The target is a bacterial HEPN domain-containing protein, or possibly one domain of it. Its site is mostly helical, with nonpolar side chains lying among charged and polar ones and a few loop residues alongside.

Target sequence: MPHDPIRAADTRAWLDKAHMDLKAAAHELTAVPPFTADAVFHAQQAAEKALKGFLVWHDAPFRKTHDLAEVGGQCAGMDSSLEEAERAIALAREVYEAIVSRLPQEPDVT

Starting minibinder: SKRELREIIRPVIEYLEAYASVLENSGDPRAVRVAERIRRELDRVRRILADPDLSEEELKEILRSLLRFFP

The 71-residue binder meets the site with its first helix, its third helix and a short terminal loop. Every structure here is computed, and every verdict on binding is a prediction from a modelled interface, not a measurement. Edits are always to the binder, and each variant is compared with the working design, the best so far.

## Variant 1: N25D

Could N25D give the binder a tighter hold on the target?

Result: No, the predicted hold stays similar.

On the first helix, N25 hydrogen-bonds to the target's E84. Aspartate still touches E84 but trades that bond for a nearby like charge. Binder Y19 gains a hydrogen bond to target Q44, which may compensate. The working design keeps N25.

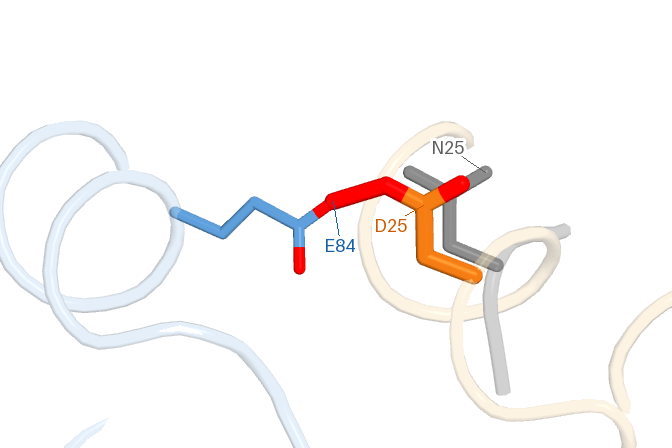
N25D beside target E84, with the old side chain gray, the new one orange and the target's residues blue. Each close-up shows one of several predicted models, with close polar atoms joined by dashes; the discussion ignores those that don't recur across predictions.

## Variant 2: E7K

If the E7K variant were built, would it beat the working design at binding?

Result: Probably not; it is predicted to fall short.

E7, early in the first helix, forms a salt bridge with the target's R102. Lysine puts positive against positive, the likely cause of the decline. Binder K60 also loses its contacts with target H58 and A60.

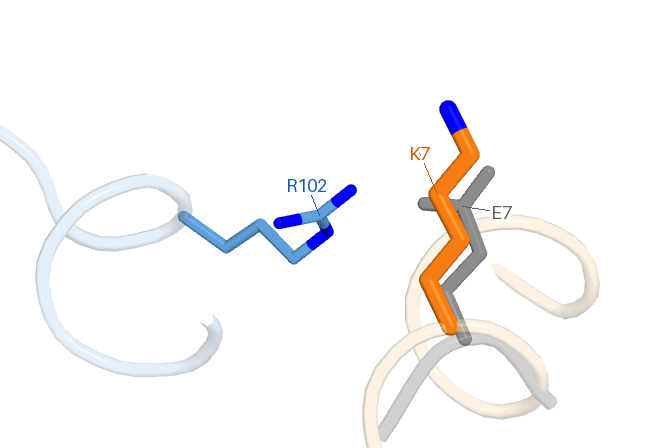
E7K with target R102.

## Variant 3: Y15F

Does Y15F strengthen how the binder holds the target?

Result: Yes, it strengthens predicted binding.

Midway along the first helix, Y15 lies against the target's Q44, A47, L91 and A92 and hydrogen-bonds to the Q44 backbone. Phenylalanine gives up that bond, keeps the packing and adds target A43 and A88. This alanine-lined pocket seems to suit a plain ring better than one bearing a hydroxyl. Y15F joins the working design.

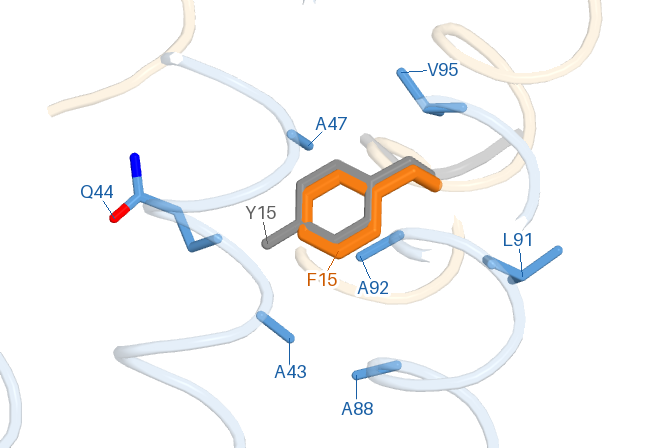
Y15F among target A43, Q44, A47, A88, L91, A92 and V95.

## Variant 4: I8N

Is the I8N variant better, worse or the same at binding the target?

Result: Much worse, by prediction.

I8 rests on the target's F54, A98, I99 and R102. Asparagine reaches all but A98, so the footprint changes little. The likelier trouble is chemical: a polar amide now sits against a greasy patch, with no hydrogen bond to the target to repay its lost water.

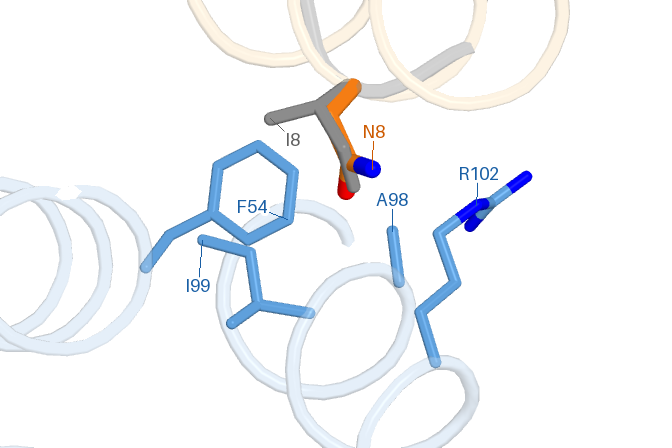
I8N against target F54, A98, I99 and R102.

## Variant 5: F15E/Y19W

Does F15E/Y19W improve recognition of the target?

Result: No, predicted recognition worsens sharply.

Glutamate at 15 hydrogen-bonds to target Q44 but loses A43 and A47, and it brings a charge into a largely nonpolar pocket. One turn along, tryptophan keeps the tyrosine's contacts with target V40 and Q44 and adds C75. Burying the charge is the natural suspect, though the pair cannot be separated.

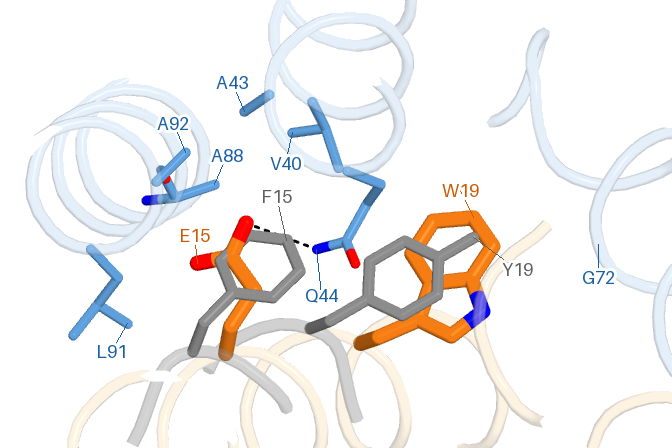
F15E/Y19W near target V40, A43, Q44, A88, L91 and A92.

## Variant 6: Y19I/F70Y

Does binding get worse or better with Y19I/F70Y?

Result: Worse, as modelled.

Y19 covers the target's V40 and Q44, which the shorter isoleucine only grazes. In the terminal loop, tyrosine at 70 keeps target A47 and E48 but loses Q44. Both edits thin the packing around Q44, and either could be responsible.

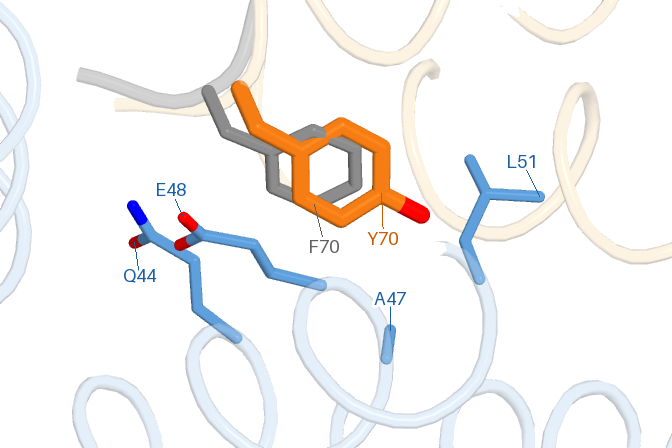
F70Y with target Q44, A47, E48 and L51.

## Variant 7: E7Q/L63R

Could E7Q/L63R tighten the binder's hold?

Result: No, the predicted hold is far looser.

E7Q removes the charge that pairs with target R102. L63R, on the third helix, puts a long, charged side chain where leucine meets the target's nonpolar L51, F54 and L55. Both are plausible costs, but the modelled placement is too uncertain to show what either new residue touches.

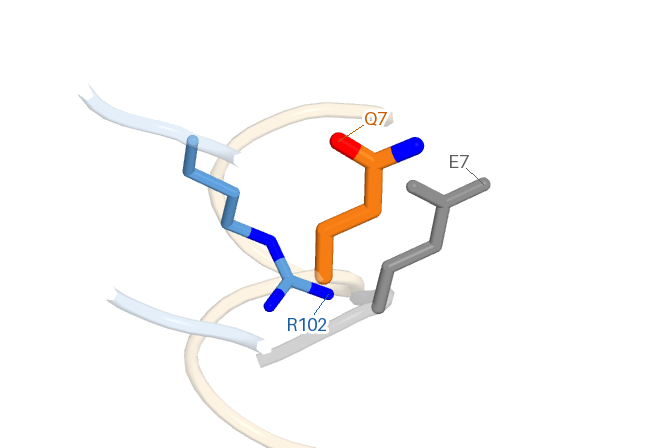
E7Q and target R102.

## Variant 8: A18R

Would the A18R variant, once built, outdo the working design?

Result: Probably not; it is expected to fall far short.

The small A18 on the first helix just brushes the target's R87 and L91. Arginine presses against R87 and A88, bringing positive charges together, while binder V22 and N25 lose their contacts with target E84. Repulsion and crowding probably outweigh the contacts gained elsewhere.

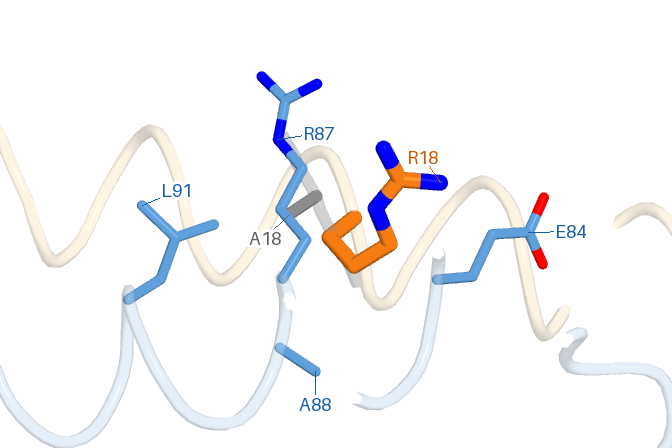
A18R near target E84, R87, A88 and L91.

## Variant 9: V22I

Does V22I strengthen the binder's grip?

Result: No, predicted binding stays roughly where it was.

Late in the first helix, V22 touches the target's V40, M78 and E84. Isoleucine, one carbon larger, keeps V40 and E84 and exchanges M78 for S80. That looks like an even trade, and valine stays.

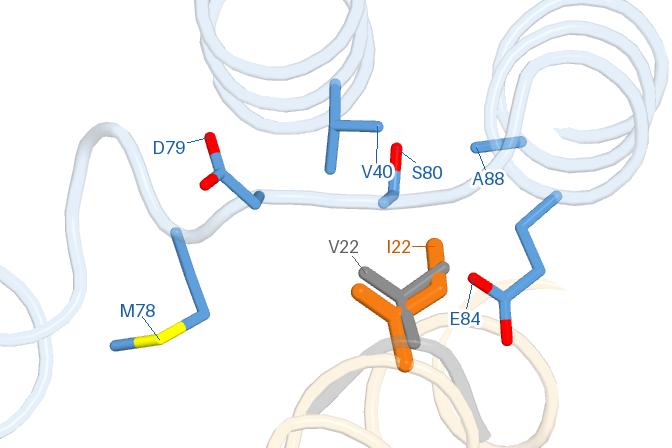
V22I among target V40, M78, D79, S80, E84 and A88.

## Variant 10: Y19Q/K60H

Is Y19Q/K60H better, worse or the same for binding?

Result: Worse, in the prediction.

Glutamine at 19 only skims target V40 and Q44, where the ring sat firmly, and binder V22 loses V40 too. On the third helix, histidine at 60 settles against target H58, which lysine only brushes here. Losing the ring may be the cost, as with Y19I, but neither edit is tested alone.

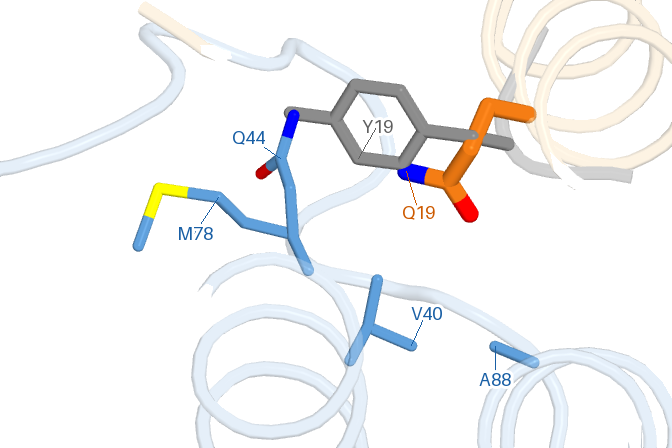
Y19Q with target V40, Q44, M78 and A88.

## Variant 11: V22Y/L63I

Does V22Y/L63I make the binder recognize the target better?

Result: No, computed recognition worsens.

Tyrosine at 22 keeps target V40 and M78, exchanges E84 for S80 and hydrogen-bonds to the M78 backbone. Isoleucine at 63 keeps target F54 and L55 but loses L51, which binder V12 and F70 pick up. With gains and losses so mixed, the contacts do not explain the decline.

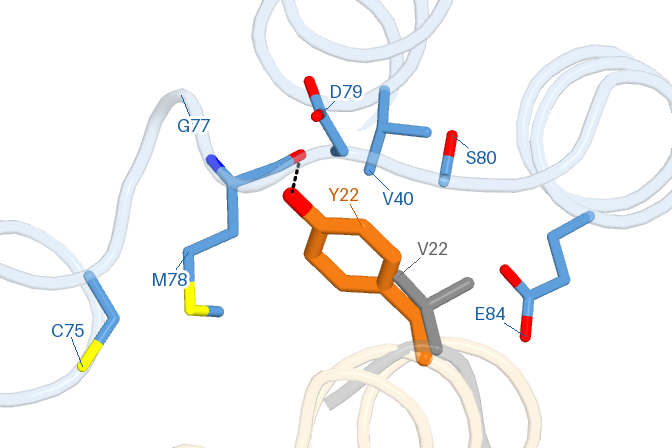
V22Y near target V40, M78, S80 and E84.

## Variant 12: L5H

Which way does binding move with L5H?

Result: It is predicted to get better.

Near the start of the first helix, L5 touches only the target's F54. Histidine keeps F54 and also reaches H58. A flat, partly polar ring plausibly suits these aromatic neighbors at the edge of the nonpolar patch. The working design now carries Y15F/L5H.

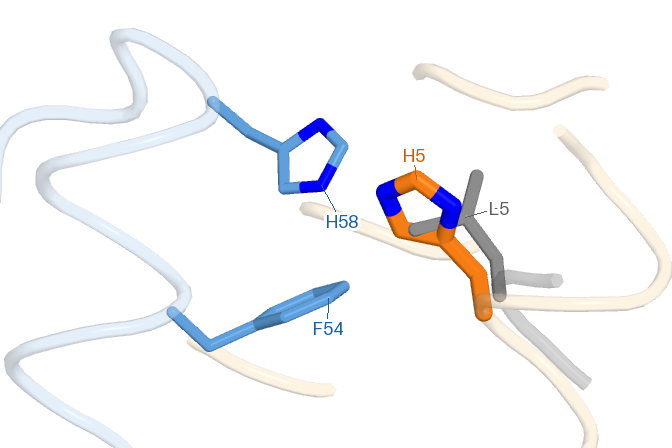
L5H with target F54 and H58.

## Variant 13: E14Q/L63A

Could E14Q/L63A give a firmer hold on the target?

Result: No, the modelled hold is much the same.

Glutamine at 14 removes a like charge near the target's E94. Alanine at 63 gives up most of the leucine's packing on target L51, F54 and L55, while binder R68 gains a salt bridge to target D67. Gains may cancel losses, or neither position may matter much. Neither edit is kept.

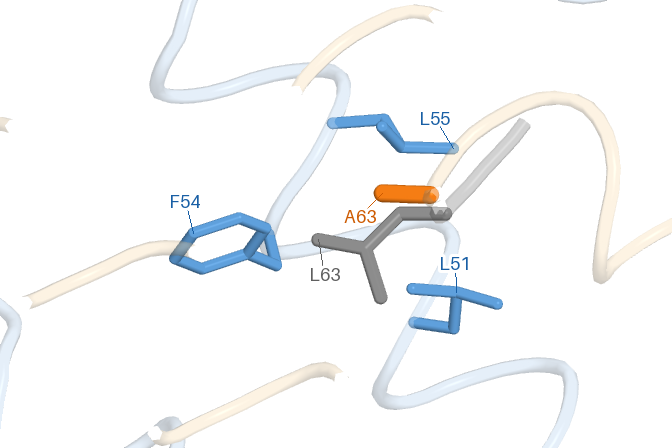
L63A facing target L51, F54 and L55.

## Variant 14: S26K/R68P

Assuming S26K/R68P were built, would it beat the working design?

Result: Probably not; it is expected to bind less well.

At the end of the first helix, lysine at 26 keeps the serine's contact with target M78 and hydrogen-bonds to the backbone of target D79. Proline at 68 touches target L68, whereas arginine only grazes target D67. These added contacts do not account for the loss. Proline lacks a backbone NH and may disturb the end of the third helix.

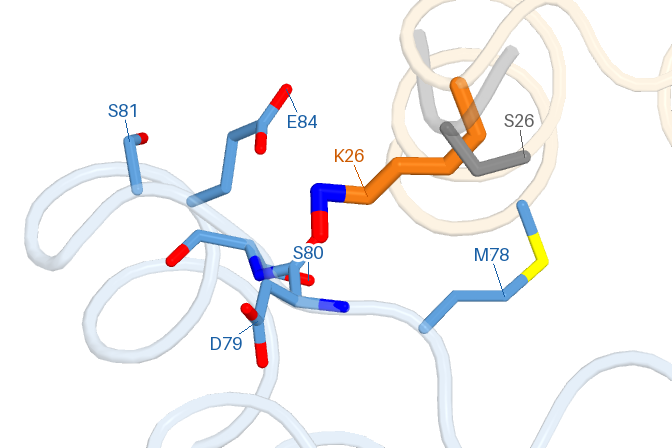
S26K beside target M78, D79, S80, S81 and E84.

## Variant 15: H5N

Does H5N strengthen binding to the target?

Result: No, predicted binding gets much weaker.

Histidine lies against the target's F54 and H58, but asparagine makes no lasting contact. New contacts from binder R30 and A31 to target Q74 and C75 do not make up for it. Taken with leucine, this suggests that position 5 needs enough surface to reach F54, and that polarity alone is no help.

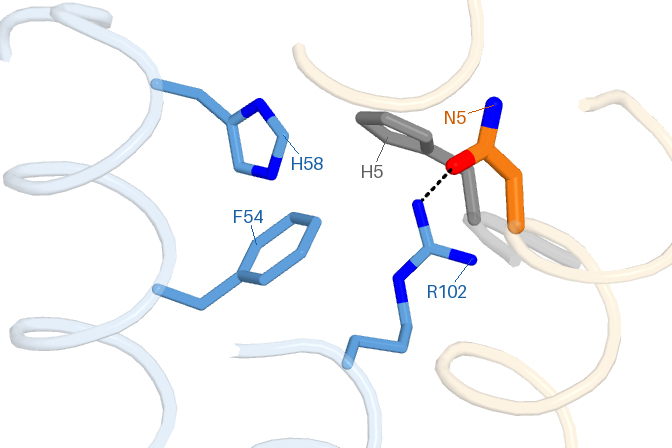
H5N near target F54, H58 and R102.

## Variant 16: F15L/V22L

Is F15L/V22L better than the working design, worse or the same?

Result: Worse, as computed.

Leucine at 15 keeps the target's A88, L91 and A92 but loses A43, Q44 and A47, a whole wall of the pocket. Leucine at 22 adds target V40 and S80, while binder N25 loses its hydrogen bond to target E84. An underfilled pocket is a likely cause, though V22L may contribute.

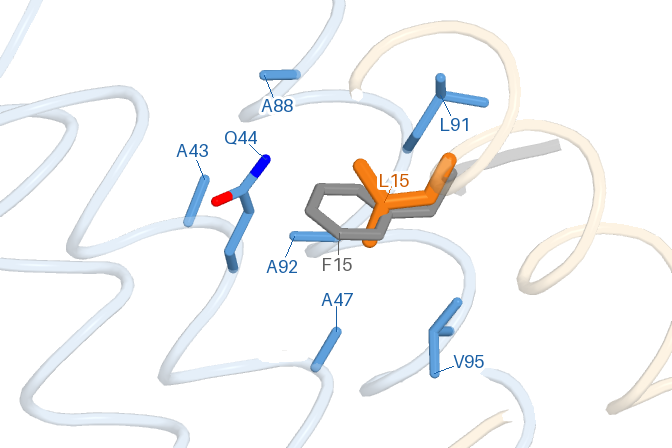
F15L among target A43, Q44, A47, A88, L91, A92 and V95.

## Variant 17: F15Y

Does F15Y confer improved recognition of the target?

Result: No, predicted recognition declines.

Restoring tyrosine brings back the hydrogen bond to the target's Q44 backbone and again gives up A43 and A88. The comparison matches the earlier one, now with H5 present, supporting the idea that close nonpolar packing is worth more here than that bond.

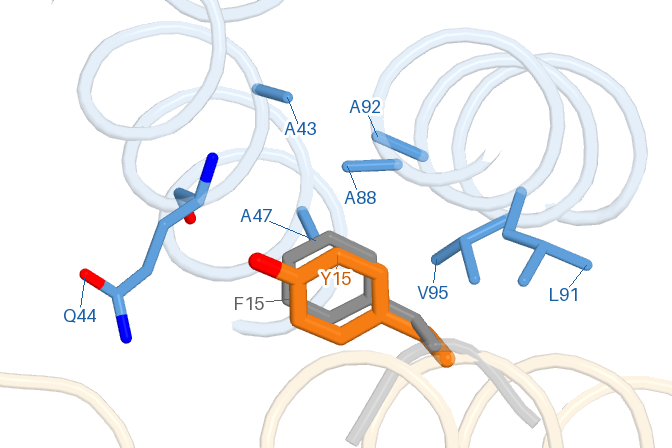
F15Y with target A43, Q44, A47, A88, L91, A92 and V95.

## Variant 18: E4D/I8V

Does binding get worse or better with E4D/I8V?

Result: Better, as modelled.

At the start of the first helix, E4 merely touches the target's R102, whereas the shorter aspartate forms a salt bridge with it. Valine at 8 keeps target F54 and I99 and loses A98. Asparagine lost A98 too, so its poor showing probably reflects polarity. The new salt bridge may explain the gain, but neither edit is isolated. Both join the working design.

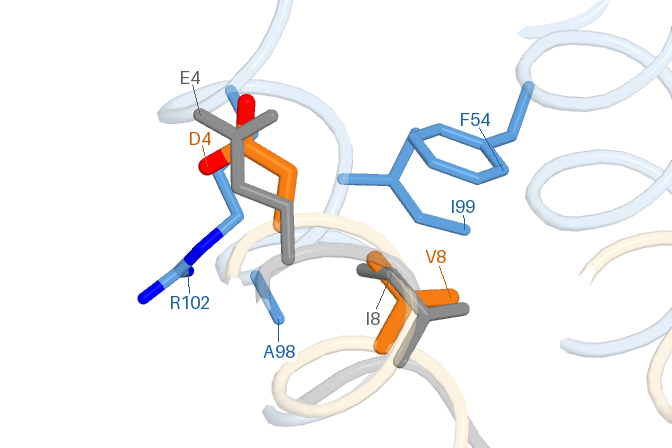
E4D/I8V with target F54, A98, I99 and R102.

## Variant 19: A31Q/V34T

Could A31Q/V34T give the binder a tighter hold?

Result: No, the predicted hold stays similar.

Both positions lie on the second helix. A31 touches the target's M78, which glutamine only brushes, and binder S26 loses M78 as well. Neither valine nor threonine at 34 makes lasting contact with the target. This margin of the interface seems tolerant, and the edits are left out.

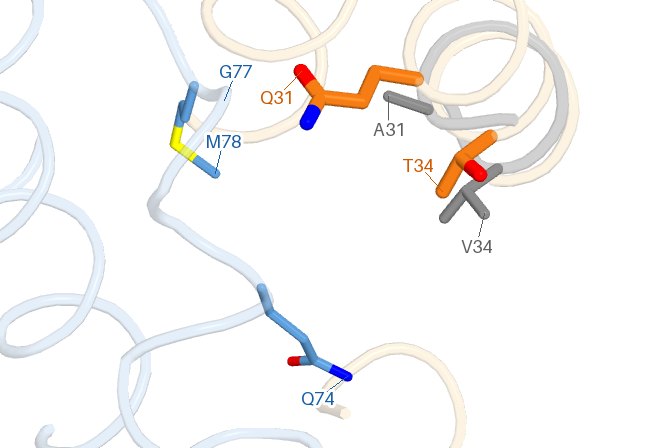
A31Q near target Q74, G77 and M78.

## What the target wants

The best design carries E4D/L5H/I8V/Y15F. It is predicted to bind far better than the start, with a confidently modelled interface.

Final sequence: SKRDHREVIRPVIEFLEAYASVLENSGDPRAVRVAERIRRELDRVRRILADPDLSEEELKEILRSLLRFFP

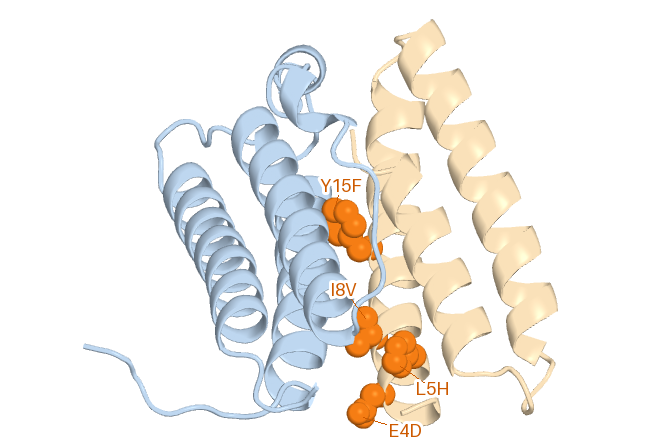
The whole final complex, with the target pale blue, the binder pale orange and the side chains that differ from the start as orange spheres.

The predictions favor an interface carried mainly by the binder's first helix. Position 15 does best with phenylalanine, spanning the pocket from target A43 and A47 to A88, L91 and A92. Position 8 wants a nonpolar branched side chain against target F54 and I99, and position 5 favors histidine against target F54 and H58. Acidic residues at 4 and 7 suit the target's R102, with D4 making the salt bridge in the final model. Tyrosine at 19 is worth keeping over target V40 and Q44, though its replacements are only tested in pairs.

Binder L63, L67 and F70 add nonpolar packing along the target's helix from Q44 to L55, although alanine at 63 is tolerated alongside E14Q. Binder positions 22, 25, 31 and 34 accept the modest changes tried there in otherwise even variants.

The predictions argue against positive charge facing the target's R87 or R102, asparagine at binder position 5 or 8, and a hydroxyl at 15. Paired edits also caution against charge at 15 or 63 and proline at 68. On this target, a well-fitted nonpolar surface appears to count for more than an extra hydrogen bond.